Researcher: The target is a PD-(D/E)XK endonuclease-like domain-containing protein from a Candidatus Woesearchaeota archaeon: MVGQQSEARLVNRWLAKFHRTDPQWTRVRLGQVANHKEAKMYSVILRWADAVFLHDGKIHIVEGKLRPAPGAFGQLELYAELIKVTPEFSQYKSWHVVQILLTPIVDLNMVEQAKKKGILYEVFNDF

The starting nanobody, numbered sequentially along its chain, is: QVQLVESGGGLVQAGGSLRLSCAVSGRTFNIYAAGWFRQAPGKEREFVATIRWSGGRTLYADSVKGRFTISRDTAKNMVFLQMNSLKIEDTALYYCAVSVVRISGEYNREENMHYWGQGTQVTVSS

Predicted starting complex, target first:
Amino acid sequence: MVGQQSEARLVNRWLAKFHRTDPQWTRVRLGQVANHKEAKMYSVILRWADAVFLHDGKIHIVEGKLRPAPGAFGQLELYAELIKVTPEFSQYKSWHVVQILLTPIVDLNMVEQAKKKGILYEVFNDF
Amino acid sequence: QVQLVESGGGLVQAGGSLRLSCAVSGRTFNIYAAGWFRQAPGKEREFVATIRWSGGRTLYADSVKGRFTISRDTAKNMVFLQMNSLKIEDTALYYCAVSVVRISGEYNREENMHYWGQGTQVTVSS
């Protein structure tokens, strides 16, 4: 869908411009890994962050939204917990987690809500 | 929730200097940047200078580089613009503005600013 392609471009352009030299991953699976027996018996619900990057001794989780919605905060709060139990990131489990909602638009009500939740509301519109 | 009041404008001869001040009051807890913009008669409002509230990094329009200096006092919530070597084309209504949103990149556009003062007139005569 056009919106999903534009959200991927938002995040990728932002990373390329501001975090080019930071270790980074995009479309990052988060959470415990079910063994193949559990996956076959139960549906494994995969959770995917748009990006993760390392900077200044902290691990940053990024969700890009063209239009911020209340669900974005729930996603980021969940991802901040899941990354601590994600085997691929086990060496960073004690690192401070920074949650970023990346968006091209200013929504002051959402900015205030992000602040209350300790989530960085980051505006980027050059993509 | 944030109020800005500019002062220090006036009439000055070309080559002269002025110092503009901007008092920021109200809910100032989350200011990310402050800036000066100006509007000459019949023209669009244009960027002059910005300063990051944390760290103090500055950015200037090409037309004022080397002549104008922006500064801030975070303890007193003040923003300043020292204007030297003034030219007739610097004549404008000068606005102080602040951003309360973290923006990737520079704070050099009007849409990056959320609270504005009413402006102070600077008139440069020959």

Modeller: Every structure here, and every gain, loss or lack of change, is computed rather than measured.

Researcher: What does F29→Y + I103→V do to the nanobody?

Modeller: The predicted effect is neutral, so the baseline stays. In CDR1, F29 grazes the target's K115, whereas tyrosine grazes its L108 and E112. In CDR3, valine loosens the contact I103 makes with target V123, while the binder's H114 settles against target V106.

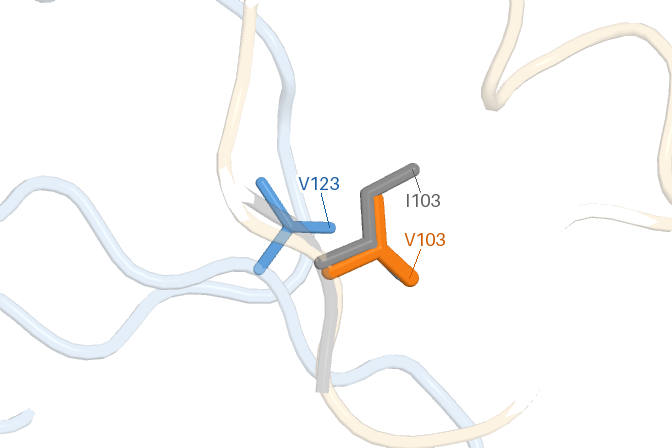
I103→V beside target V123, with the old side chain gray, the new one orange and the target blue. Only one of the repeated predictions is pictured each time, with dashes for its possible hydrogen bonds; the discussion ignores those that don't recur across predictions.

Researcher: And I103→E + R109→L in CDR3?

Modeller: The modelled interface deteriorates sharply, leaving no reliable pose. I103 lies against target V123, while R109 has no stable partner. A charge on that nonpolar patch may be costly, though the two mutations are not separated.

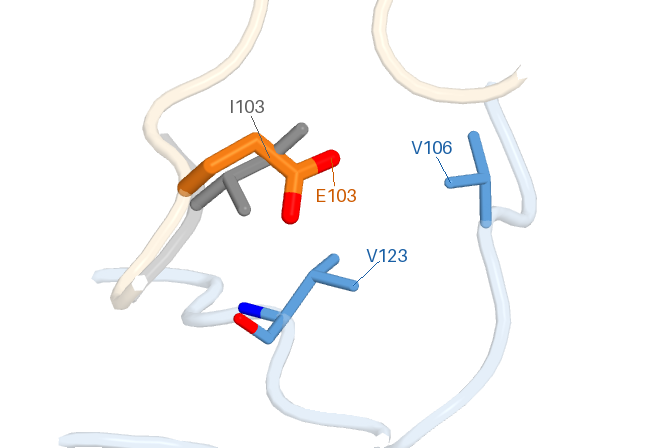
I103→E near target V106 and V123, overlaid on the earlier design's pose.

Researcher: How about S99→T, also in CDR3?

Modeller: The predicted effect is negative, and the binding pose becomes uncertain. S99 makes no lasting contact with the target, so the contacts don't explain this.

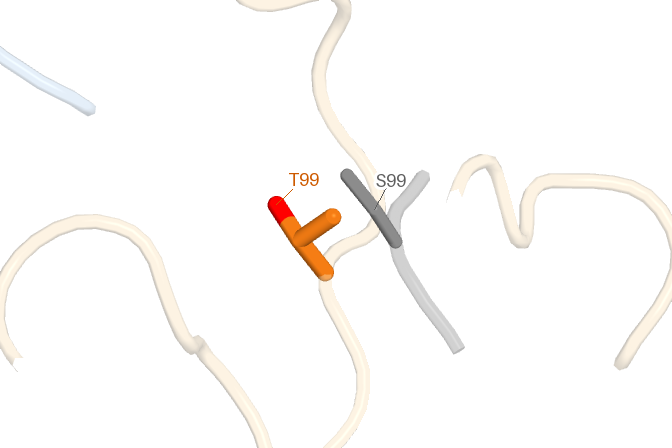
S99→T, with no target residue close enough to draw.

Researcher: What happens with N30→E + S104→R?

Modeller: This variant is predicted to destabilize the complex severely, with no convincing placement. N30 hydrogen-bonds to target K115. S104 hydrogen-bonds to the target's W14 and E122, nestles against its F18, E122 and F124, and pairs backbone to backbone with its V123. Arginine may be too long for that niche, but it isn't tested alone.

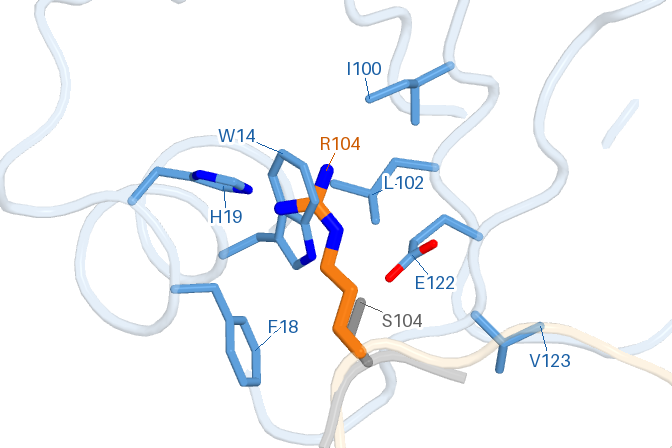
S104→R near target W14, F18, E122 and V123, overlaid on the earlier design's pose.

Researcher: What about M113→F + H114→V in CDR3?

Modeller: The modelled interface improves, and this becomes the baseline. H114 only skims target V106, whereas valine packs against both V106 and L108, plausibly a better match for those aliphatic side chains. The binder's R109 and N112 also pick up target N125. Neither residue at 113 keeps a target contact, but phenylalanine could contribute indirectly.

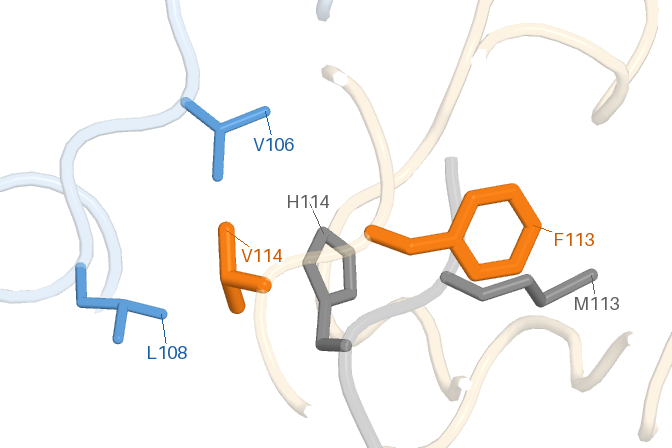
M113→F + H114→V, with target V106 and L108.

Researcher: And G105→A + N112→K in the same loop?

Modeller: The predicted effect is strongly negative, and no dependable pose emerges. G105 brushes target F18, and N112 hydrogen-bonds to target N125. Alanine could restrict a backbone turn, or lysine could forfeit the hydrogen bond.

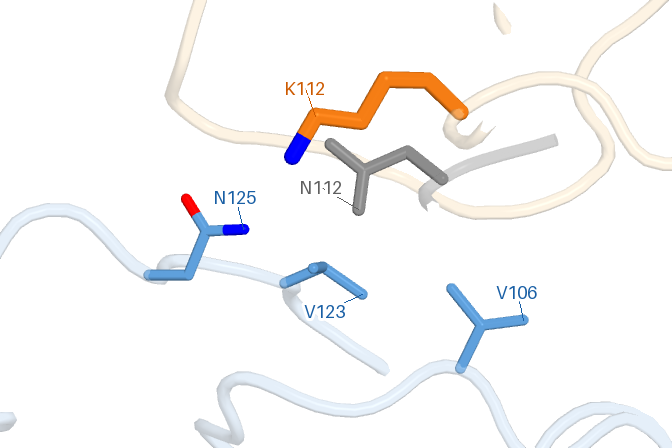
N112→K near target V106, V123 and N125.

Researcher: What does V101→A do in CDR3?

Modeller: The modelled interface holds about level, and the baseline keeps valine. V101 rests on the target's V106, V111 and V123, while alanine reaches only V106. The contacts don't explain why that loss costs so little.

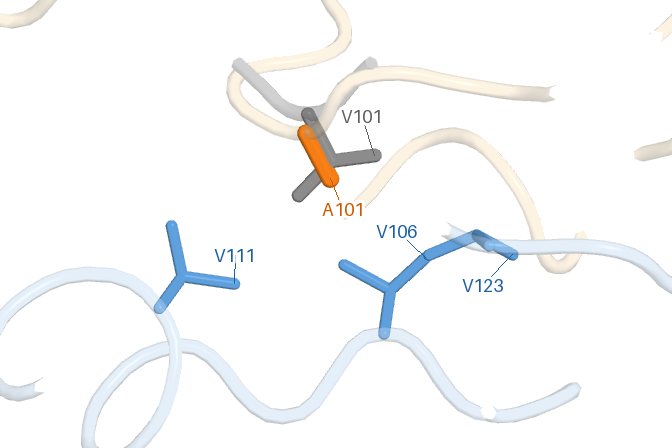
V101→A beside target V106, V111 and V123.

Researcher: How does R109→H + Y115→L fare?

Modeller: It is predicted to destabilize the complex greatly, and the pose is no longer trustworthy. In this baseline, R109 lies against target N125 and forms a salt bridge with target D126, while the binder's Y115 covers target L108. Histidine is shorter and mostly uncharged, and leucine lacks tyrosine's broad ring, so either could be responsible.

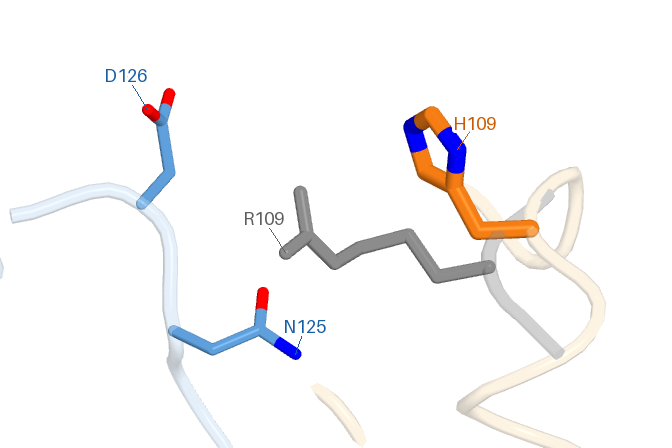
R109→H near target N125 and D126.

Researcher: What about S104→Y alone?

Modeller: The modelled interface deteriorates badly, with no credible pose. Here one mutation accounts for the result. Serine fits among the target's W14, F18 and F124 while hydrogen-bonding to W14 and E122. Tyrosine also has a hydroxyl, but its ring probably cannot fit while the backbone stays paired with target V123.

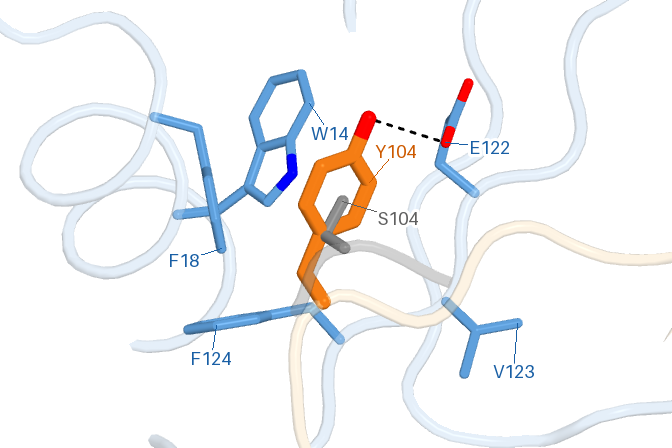
S104→Y among target W14, F18, E122, V123 and F124.

Researcher: And I103→V by itself?

Modeller: The predicted effect is positive, and it is carried forward. Valine lies against target V123, as isoleucine does. Nearby, the binder's V101 gains target Y121, while S104 stops packing against target E122 but keeps the hydrogen bond. The smaller side chain may let the loop settle differently. The earlier neutral variant included F29→Y and had a different baseline, so the benefit may depend on context.

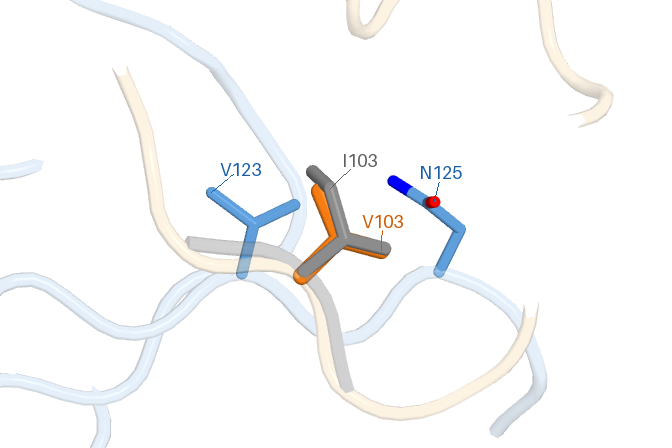
I103→V beside target V123 and N125.

Researcher: What comes of S104→W + G105→M?

Modeller: The predicted effect is heavily negative, and the nanobody has no clear placement. Tryptophan removes the serine hydroxyl that bonds to target W14 and E122, and methionine adds bulk where glycine just reaches target F18. Crowding is a likely cause, though it can't be assigned to either mutation.

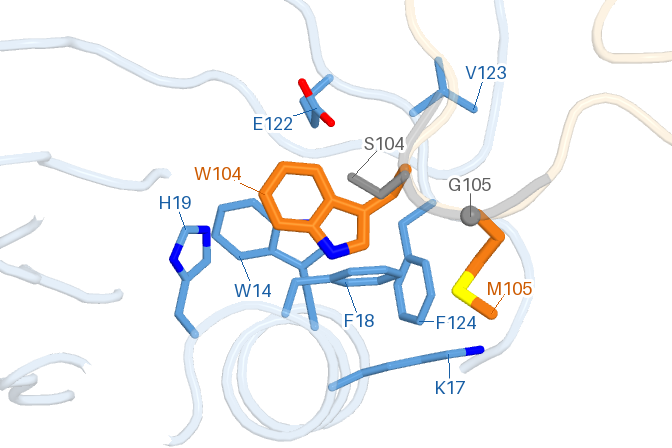
S104→W + G105→M near target W14, F18, E122 and F124, overlaid on the earlier design's pose.

Researcher: And N30→D + A34→V in CDR1?

Modeller: This pair is predicted to stabilize the complex and joins the baseline. N30 by now makes only glancing contact with target K115, whereas aspartate forms a salt bridge with it. The binder's R27 gains another with target E112. Each also sits near a like charge, D30 by E112 and R27 by K115, but the attractions may outweigh that. Position 34 has no steady target contact before or after, and its share is unknown.

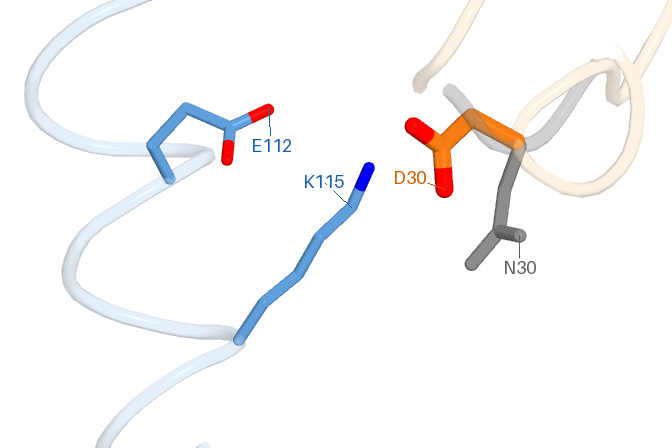
N30→D beside target E112 and K115.

Researcher: What about S104→N + G105→I?

Modeller: The modelled interface deteriorates drastically, with no reliable pose. Asparagine can hydrogen-bond, but may not reproduce serine's geometry with target W14 and E122. Isoleucine puts a branched side chain in place of the flexible glycine beside target F18. Either could disrupt the loop.

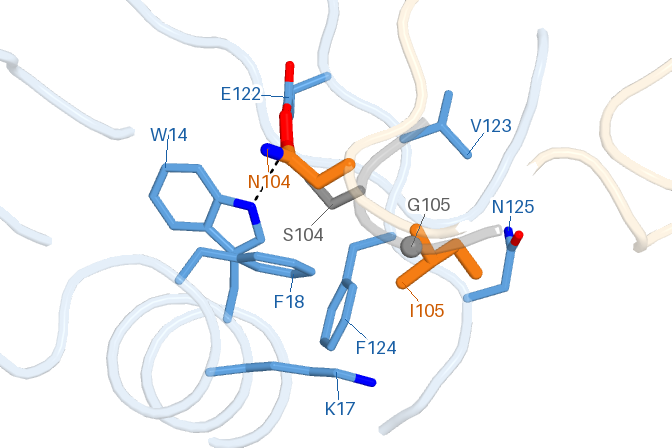
S104→N + G105→I near target W14, F18, E122 and F124.

Researcher: How does V101→A fare on the present baseline?

Modeller: This time the predicted effect is negative. Valine now touches the target's V106, V111, Y121 and V123, and alanine again keeps only V106. With Y121 involved, there is probably more to lose than before.

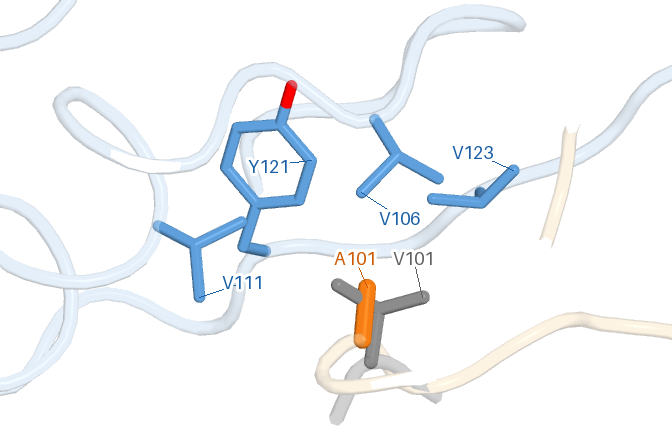
V101→A beside target V106, V111, Y121 and V123.

Researcher: And V101→I?

Modeller: That is predicted to destabilize the complex substantially. Isoleucine retains the target's V106, V111 and V123 but loses Y121. Its extra carbon may push the loop out of position, although the contacts alone don't account for so large a drop.

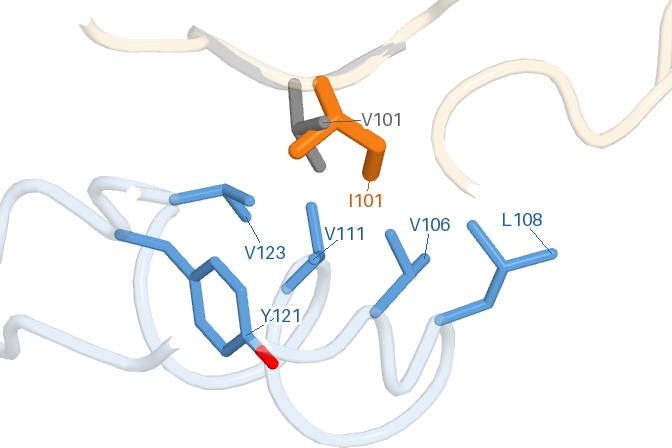
V101→I among target V106, L108, V111, Y121 and V123.

Researcher: What does D30→E do?

Modeller: The modelled interface is essentially unchanged, so aspartate stays. Glutamate keeps both the salt bridge to target K115 and the proximity to target E112. Either acid's length seems acceptable here.

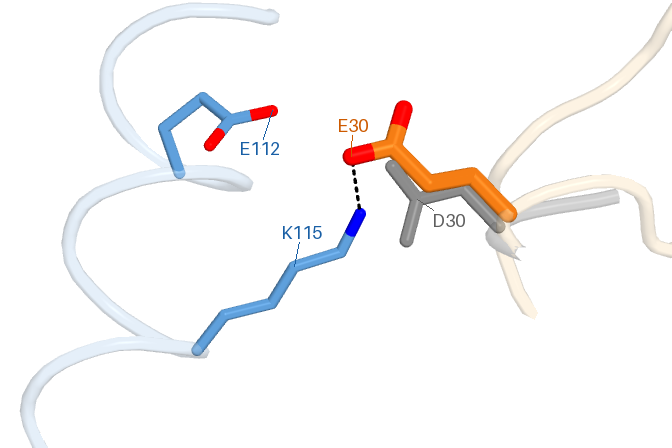
D30→E beside target E112 and K115.

Researcher: Which design is best overall?

Modeller: The one carrying N30→D + A34→V + I103→V + M113→F + H114→V, with a confidently predicted interface far better than the starting one: QVQLVESGGGLVQAGGSLRLSCAVSGRTFDIYAVGWFRQAPGKEREFVATIRWSGGRTLYADSVKGRFTISRDTAKNMVFLQMNSLKIEDTALYYCAVSVVRVSGEYNREENFVYWGQGTQVTVSS

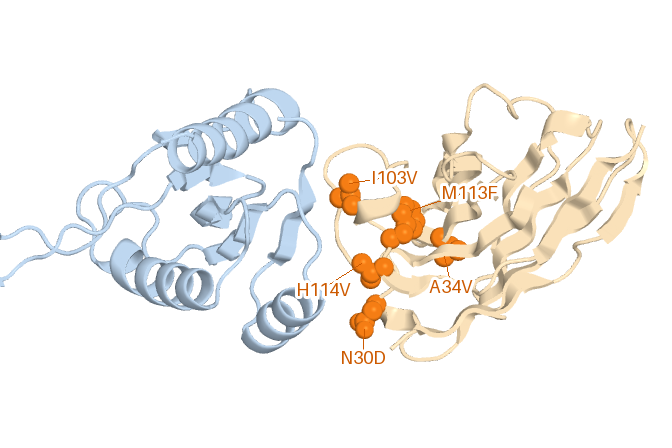
The final complex, with the target pale blue, the binder pale orange and side chains that differ from the start as orange spheres.

Researcher: What does this target want from a binder?

Modeller: The predictions favor a CDR3 whose backbone pairs with target V123 through R102 and S104, while their side chains engage target E122. Serine at 104 also bonds to target W14, and valine is preferred at 101 and 103, against the hydrophobic patch around target V123.

Around that core, the best model has binder V114 and Y115 covering the target's V106 and L108 between them, and binder R109 and N112 engaging its N125 and D126. In CDR1, R27 and an acid at 30 complement target E112 and K115. Support for these outer positions comes mostly from contacts and paired mutations.

The predictions argue against bulk at binder position 104, isoleucine or alanine at 101 in the final loop, and threonine at 99. Replacing G105 or putting a charge at 103 also looks risky, though neither is tested alone.